Researcher: Which surface of the target does this binder cover?

Modeller: It covers a patch near the N-terminus of leucyl/phenylalanyl-tRNA--protein transferase from Laribacter hongkongensis. The patch is mostly loops with a few strand residues, and it mixes nonpolar and acidic side chains.

Researcher: The target sequence is: MIAWLDEDEPFPPVEQALTEPSGLLAASADLPVSRLVTAYRRGIFPWFNPGEPVLWWSPDPRMVLYPAELHVPRSLEKVLRHRRYTVTVDRAFGSVIRACAAPTPARPASWITPEIISTYSQLYRLGLAHSVETWIDGQLAGGFYGVMIGRMFYGESMFAQAPDASKIAFAHLMRRFAGHGIDMIDCQMHTAHLARFGGREIPRSDFVATVNTLTAQPAPPDLWRWSHCNEPA

The starting design, a 69-residue minibinder, is: MTVKALFSDVIILIFKLEADGRYAKEELERLRRLISGIGEKAKDNPKHQFFVRLFYRKLAMFIEKRAAQ

Co-folded model of the target and the binder:
């Protein structure tokens, strides 16, 4: 049994999440910004398809990445040094989230619905969601977006229209995080791609305890005010 | 059964049906009864009636998938 949440009803304890389907905790009719922020602080995230109610998840174990443990494969390190590109932050959030929502042959119907785009665009306007963009030849070639509450970052989705473009943005953000005391990010359910960068699974109880600490801390100043222009000699 | 309990049972049964892919006749009849129960108990609630229509569309898709086997 899962909880069906009316307005103002609190989330149940995350330990009540089902094992089958793994991590399903609750459902609701809508996705207001205040509930979404409360969910993230509790280690809960929304994931649902078009034509479904809003579904709330807290899986065990949880996939995380520690920015100080980022592994950059040798081939990507060559790309980071030798390719021409620019990395920006919060320059094209709308374009990034829409590109992440675009259908692909492997995913003809995206979980990133118009409701998701609208709600996360509201988070962006509140300074709680951010995008990182990779530009090649003046064109948006890739990027990703996520949520930032205090010192906790939740990676949401990424896209690439040129080889390695999303990986470039991700590597630059993780190195920025490591230099600014961001100790852990949430990878949610995108495990195989991020395992190559040194992501790992931890128990949900450890994840939630860490999230409680990190979301209560103030964000570092200027964390999201930077760019990188890569012009190899 | 409460409306909330009916929503919970419908959602879980839909996940079960999608996971096993067999669309057993007894399970489709159970799904139909659960959806009907929401429709009756919440007939004055437009948000709930919206999901009742969506759940009936899902049931129809399962019936078609069963017939194609």
């Amino acid at each position: 049994m899962i909880a069906w949440l009316d307005e103002d009803e609190p989330f149940p304890p995350v330990e009540q999440a089902l094992t089958e389907p793994s991590g399903l905790l609750a459902a609701s009719a809508d996705l207001p910004v205040s509930r979404l922020v409360t969910a993230y602080r509790r280690g809960i995230f929304p994931w649902f398809n078009p034509g479904e109610p809003v579904l709330w998840w807290s899986p065990d174990p949880r996939m995380v990445l520690y920015p100080a443990e980022l592994h950059v494969p040798r081939s990507l390190e060559k790309v980071l040094r030798h390719r021409r590109y620019t990395v920006t932050v919060d320059r094209a959030f709308g374009s990034v989230i829409r590109a992440c929502a675009a259908p692909t042959p492997a995913r003809p119907a995206s979980w990133i619905t118009p409701e998701i785009i609208s709600t996360y665009s509201q988070l962006y306007r509140l300074g709680l969601a951010h995008s990182v963009e990779t530009w090649i030849d003046g064109q948006l070639a890739g990027g990703f977006y996520g949520v930032m509450i205090g010192r906790m970052f939740y990676g949401e989705s990424m896209f690439a229209q040129a080889p390695d473009a999303s990986k470039i943005a991700f590597a630059h953000l993780m190195r920025r995080f490591a230099g600014h005391g961001i100790d852990m990010i949430d990878c949610q359910m995108h495990t195989a791609h991020l395992a190559r960068f040194g992501g790992r699974e931890i128990p949900r109880s450890d994840f939630v305890a860490t999230v409680n600490t990190l979301t209560a801390q103030p964000a570092p100043p200027d964390l999201w005010r930077w760019s990188h222009c890569n012009e190899p000699a | 059964m409460t409306v909330k309990a009916l929503f919970s049972d419908v959602i879980i049964l839909i996940f079960k049906l999608e996971a096993d892919g067999r669309y057993a006749k007894e399970e489709l009849e159970r799904l139909r009864r659960l959806i009907s129960g929401i429709g009756e108990k919440a007939k004055d609630n437009p948000k709930h009636q919206f999901f009742v229509r969506l759940f009936y569309r899902k049931l129809a898709m399962f019936i078609e998938k069963r017939a194609a086997q």

How do they meet?

Modeller: The binder lays helices 1 and 3 across the patch. Every structure and effect here is computed, and none has been confirmed by experiment. Each design is compared with the reference, meaning the best design so far, beginning with this one.

Researcher: What do H48N and L54A do together in helix 3?

Modeller: This design ranks higher and becomes the reference. Binder H48 grazes target W4, whereas N48 has no stable contact. Binder L54 rests against target G51, while the smaller alanine only brushes G51 and E52. Nearby, binder K47, F50 and F51 gain contacts with target A29, G51 and E52 respectively, though K47 loses its salt bridge to target E7. Helix 3 may settle better, but this pair alone cannot show which substitution matters.

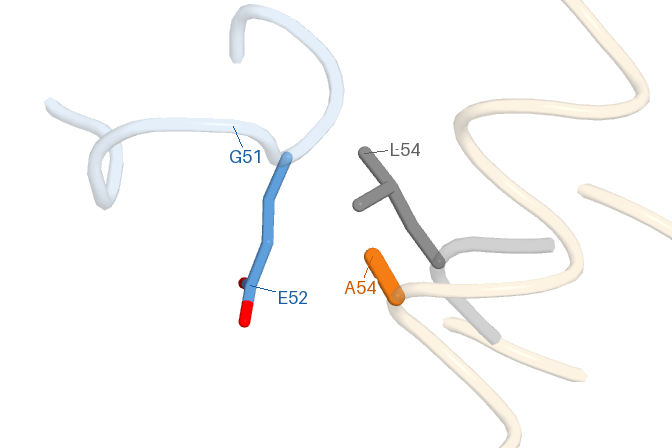
L54A beside target G51 and E52, with the old side chain gray, the new one orange and target residues blue. Only one of the repeated predictions is pictured each time, with dashes for its possible hydrogen bonds; a bond that most other predictions lack is treated as absent in the text.

Researcher: What about K47A, in the same helix?

Modeller: The ranking is essentially unchanged, so the reference stays. The lysine lies against target A29 and hydrogen-bonds to its backbone, while alanine makes no lasting contact. Those interactions seem to add little, perhaps because holding a flexible lysine still has its own cost.

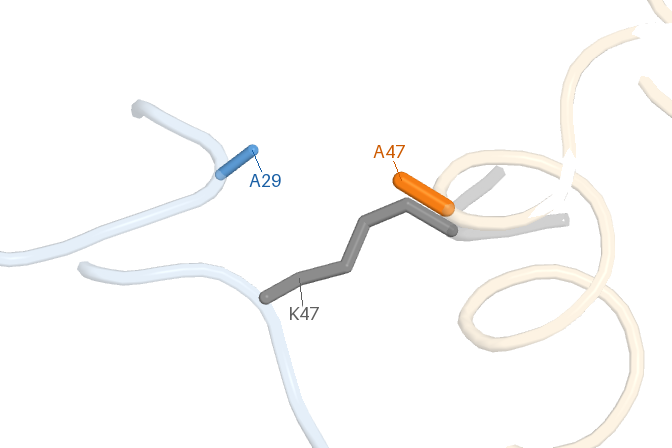
K47A beside target A29.

Researcher: And I12L in helix 1 with F51Y in helix 3?

Modeller: The pair comes out behind in the prediction and is dropped. Leucine touches target M1 and L18 just as isoleucine does. Tyrosine keeps the phenylalanine's contacts with target W4, A29, E52 and P53, and adds a hydrogen bond to the A29 backbone. The contacts don't explain the decline, and neither substitution can be singled out.

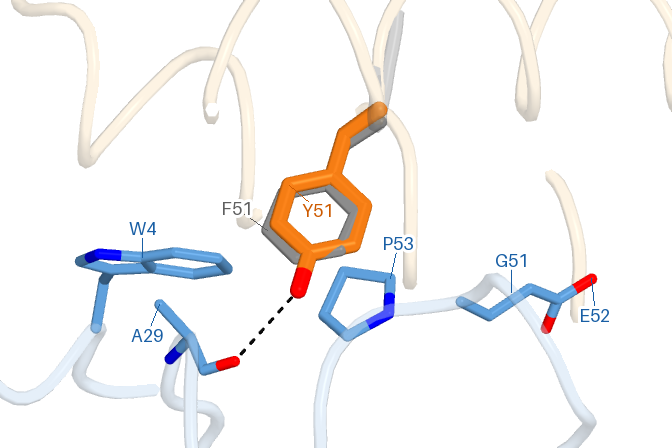
F51Y among target W4, A29, G51, E52 and P53.

Researcher: How does I11V fare with K58T?

Modeller: It ranks far lower, and neither is kept. In helix 1, binder I11 touches target I2 and L55, but valine, one carbon smaller, reaches only L55. In helix 3, binder K58 forms a salt bridge with target E52, which the short, neutral threonine cannot replace. Lost packing, lost charge pairing or both could be responsible.

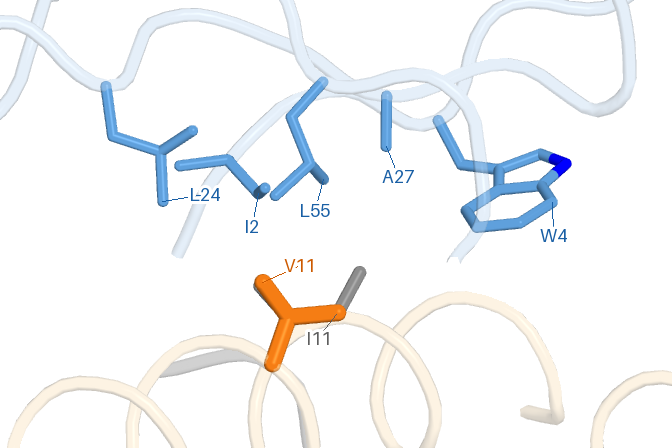
I11V among target I2, W4, L24, A27 and L55.

Researcher: What happens with S8G in helix 1?

Modeller: It comes out about level, leaving the reference in place. Serine sits against target I2 and hydrogen-bonds to its backbone, while glycine hardly reaches it. That bond appears dispensable, possibly because water is a similarly good partner for these groups.

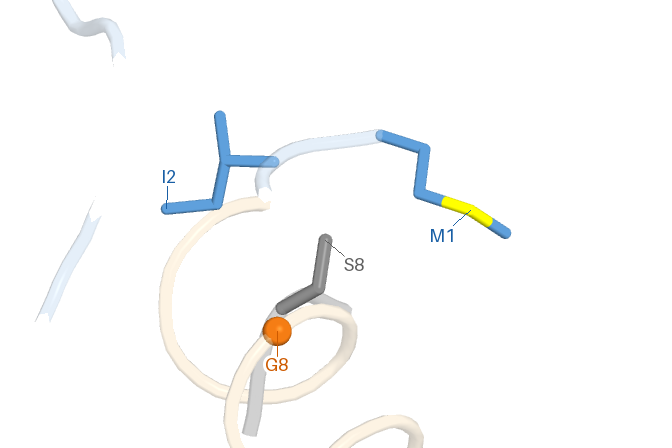
S8G beside target M1 and I2.

Researcher: What about I12F with F51M?

Modeller: Together they are predicted to destabilize the complex severely, and both are set aside. In the reference, binder I12 meets target M1 and L18, and binder F51 meets target W4, A29, E52 and P53. The altered binder cannot be placed reliably, so there are no new contacts to interpret. Crowding at position 12 or losing the flat ring at 51 are only possibilities.

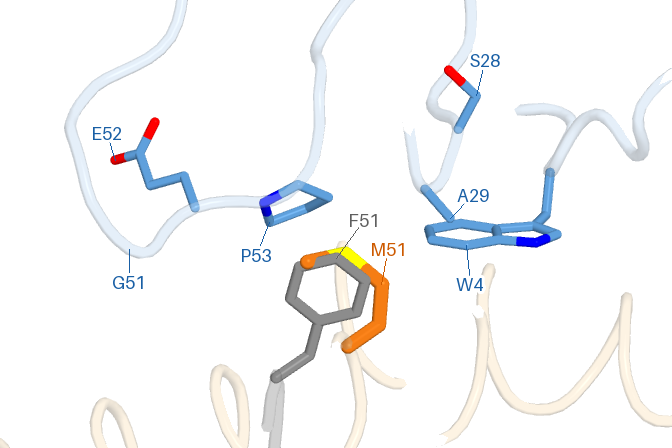
F51M with target W4, S28, A29, G51, E52 and P53.

Researcher: And I11A with K47L?

Modeller: This design falls far behind in the prediction, so the reference stands. Alanine removes most of the side chain that meets target I2 and L55, and leucine replaces the lysine at target A29. The resulting pose is uncertain. Since K47A is tolerated, I suspect I11A, although leucine at 47 could cause trouble of its own.

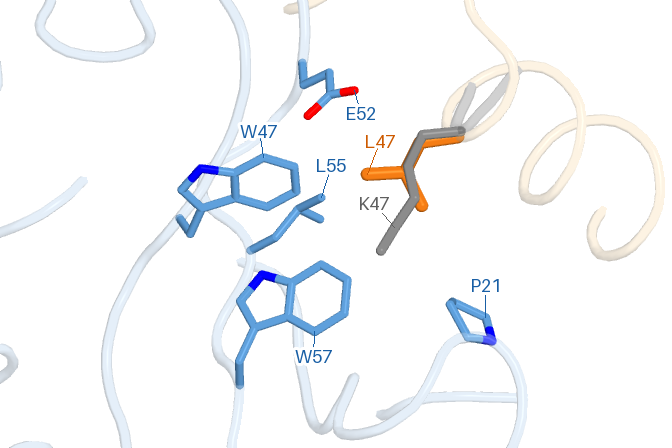
K47L, with the old binder laid onto the new pose, near target P21, W47, E52, L55 and W57.

Researcher: What do the helix 3 neighbours F50S and F51I do?

Modeller: They rank about the same as the reference and aren't carried forward. Binder F50 leans on target G51, which serine only skims. Isoleucine at 51 keeps target W4, A29 and P53 but loses E52, while binder K47 gains a salt bridge to target D30. A ring at 51 therefore seems optional, at least in this combination.

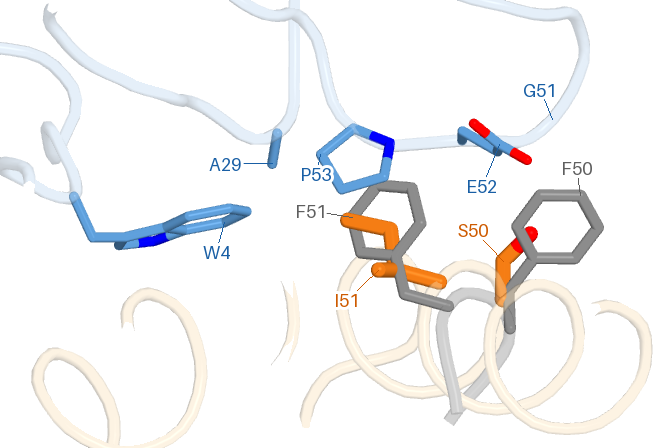
F51I and F50S with target W4, A29, G51, E52 and P53.

Researcher: What about F50Q alone?

Modeller: It is expected to enhance affinity, and this design becomes the reference. Where phenylalanine simply rests on target G51, glutamine hydrogen-bonds to that residue's backbone. Glycine offers little nonpolar surface and leaves its backbone accessible, so a polar side chain with enough reach may suit this loop better than a ring.

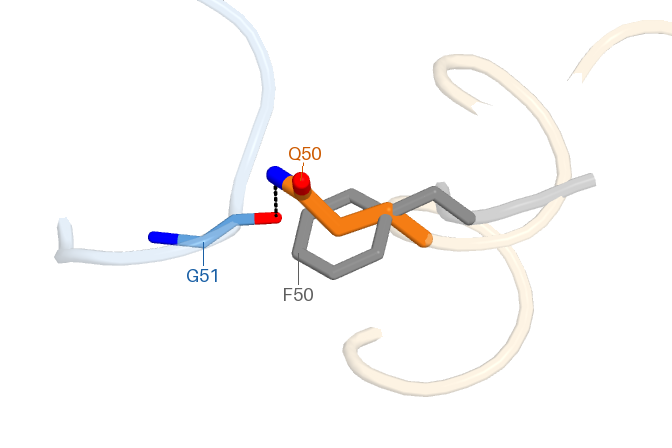
F50Q beside target G51.

Researcher: And N48H, which restores the starting residue?

Modeller: It ranks slightly higher and is adopted as the reference. Asparagine has no persistent partner, whereas histidine lightly touches target W4, which may account for the small edge. This also suggests that L54A supplies the gain in its pairing with H48N, though position 50 differs between the two comparisons.

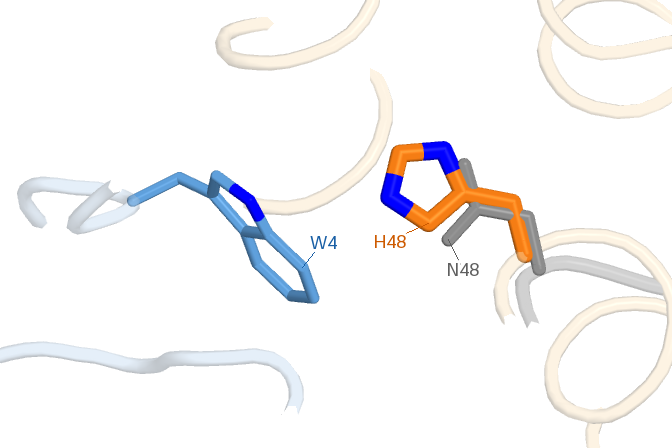
N48H beside target W4.

Researcher: How does F15I fare in helix 1?

Modeller: It is predicted to destabilize the complex, so phenylalanine stays. The ring spans target P21 and L24 in a loop and L55 and W57 on a strand. Isoleucine retains only P21 and W57, and binder S8, I11 and I12 lose some packing against the target's N-terminus. A smaller, branched side chain probably covers this broad nonpolar site less well.

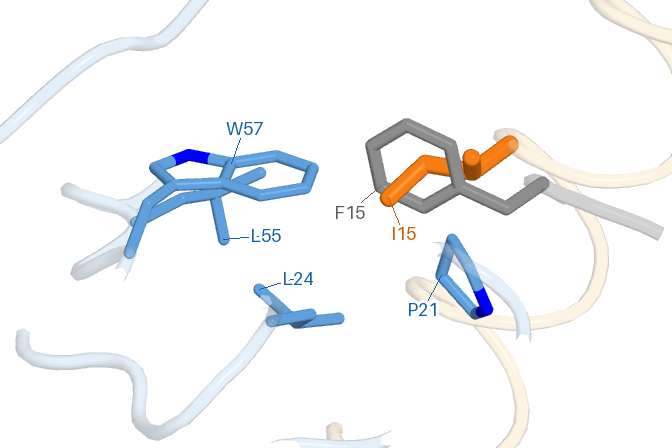
F15I among target P21, L24, L55 and W57.

Researcher: And F15H?

Modeller: That also ranks lower and is discarded. Of the phenylalanine's partners, histidine keeps only target P21. It is aromatic but smaller and more polar, which suggests that a ring needs enough nonpolar surface to serve here.

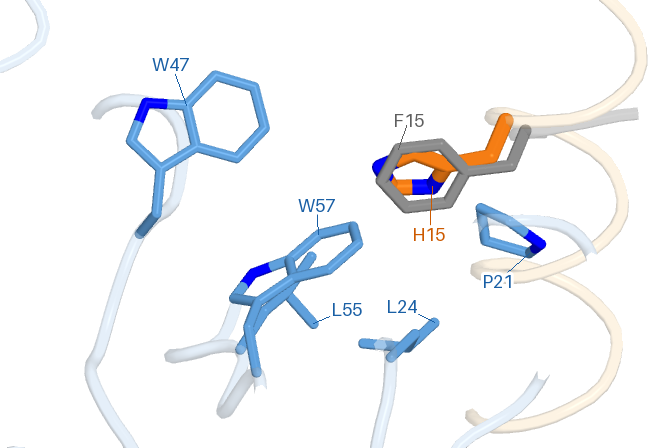
F15H among target P21, L24, W47, L55 and W57.

Researcher: What about H48T with R53K in helix 3?

Modeller: The prediction is roughly a tie, and the reference holds. Threonine gives up the faint contact with target W4, and neither arginine nor lysine at 53 engages the target consistently. Binder Q50 also loses its hydrogen bond to target G51 without a clear penalty, so that bond may not be the whole explanation for F50Q.

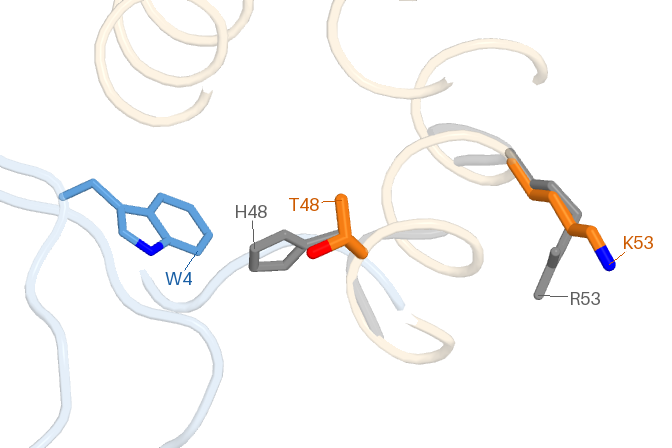
H48T and R53K, shown with target W4.

Researcher: What does I11N do?

Modeller: It is expected to reduce affinity sharply and is not kept. Isoleucine fits against target I2 and L55, while the asparagine design has no dependable pose. The side chains are similar in size, so the likely problem is burying a polar amide among nonpolar groups. This single substitution shows that the prediction is sensitive to position 11 itself.

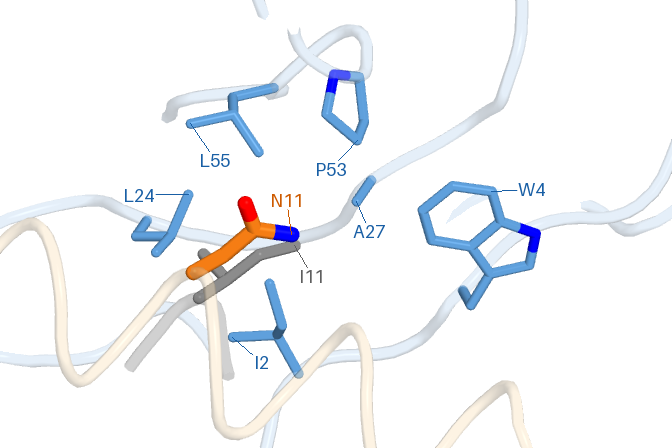
I11N with target I2, W4, L24, A27, P53 and L55.

Researcher: And F7L, a turn earlier in helix 1?

Modeller: It comes out behind in the prediction, so F7 remains. Phenylalanine bridges target W4 and P53, but leucine reaches only W4. Neighbouring contacts shift too, with binder I11 trading target I2 for W4 and P53. The ring's longer reach may help seat the helix.

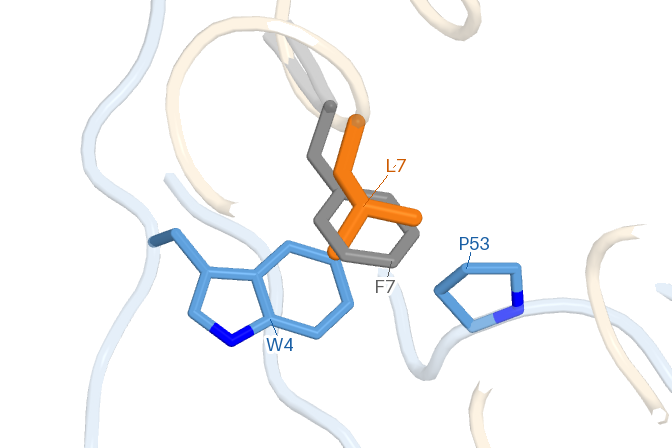
F7L beside target W4 and P53.

Researcher: How does K58R fare?

Modeller: It ranks on a par with the reference, which keeps its lysine. Arginine preserves the salt bridge to target E52 and adds some packing against it. Either positive side chain appears to suit this acidic partner.

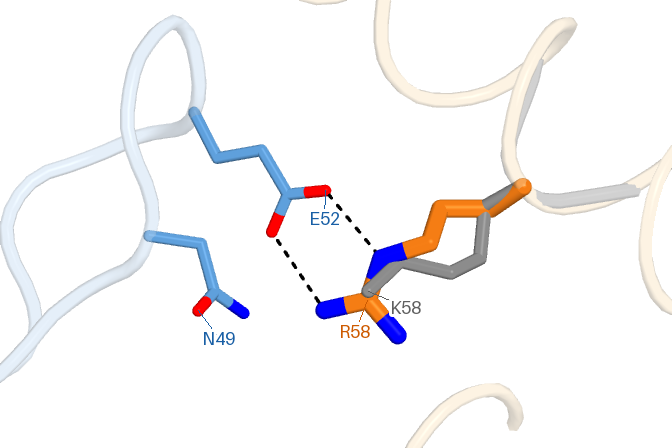
K58R beside target N49 and E52.

Researcher: What about F15W?

Modeller: Predicted affinity is about unchanged, and the reference stays. Tryptophan keeps target P21 and W57, loses L24 and L55, and picks up W47. Isoleucine loses the same partners and ranks lower, so a broad, mostly nonpolar ring may matter more than the exact residues it touches.

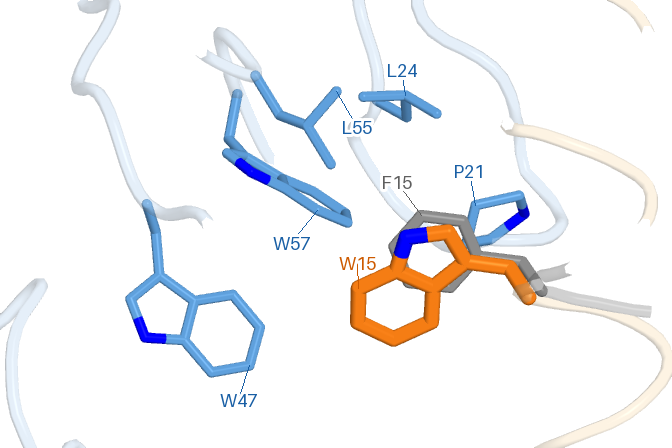
F15W among target P21, L24, W47, L55 and W57.

Researcher: Which design is best overall?

Modeller: The one carrying F50Q and L54A, with histidine back at 48. It ranks far higher than the start, and its interface is predicted with confidence. Its sequence is: MTVKALFSDVIILIFKLEADGRYAKEELERLRRLISGIGEKAKDNPKHQQFVRAFYRKLAMFIEKRAAQ

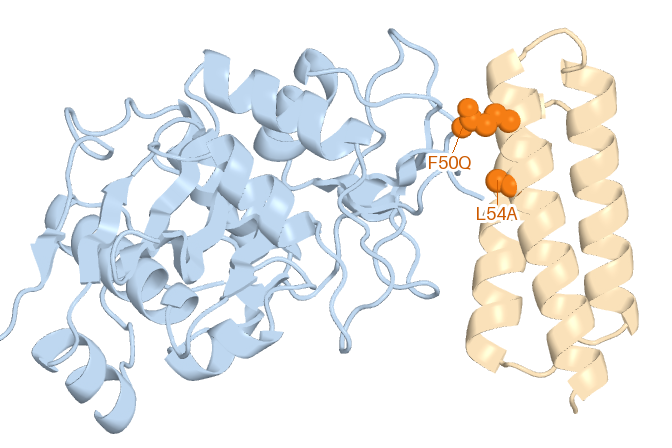
The whole final complex, with the target pale blue, the binder pale orange and side chains that differ from the start as orange spheres.

Researcher: So what does this target want from a binder?

Modeller: The predictions favor a nonpolar face on helix 1. That means phenylalanine at 7 across target W4 and P53, isoleucine at 11 against target I2 and L55, and phenylalanine or tryptophan at 15 by target P21 and W57. Binder I12 covers target M1 and L18; its replacements rank lower, but appear only alongside changes at 51.

On helix 3, they favor a nonpolar side chain at 51 over target W4, A29 and P53, glutamine at 50 beside the target G51 backbone, probably a small residue at 54 and, slightly, histidine at 48. Lysine or arginine at 58 pairs with target E52. Binder K4 pairs with target D6 and E9, and binder F55 rests on target P53, though no substitution tests either.

The predictions argue against a polar residue at 11, probably against shortening it too, and against smaller side chains at 7 or 15. The hydrogen bonds from binder S8 and K47 can each go with little predicted cost, so preserving the nonpolar packing comes first.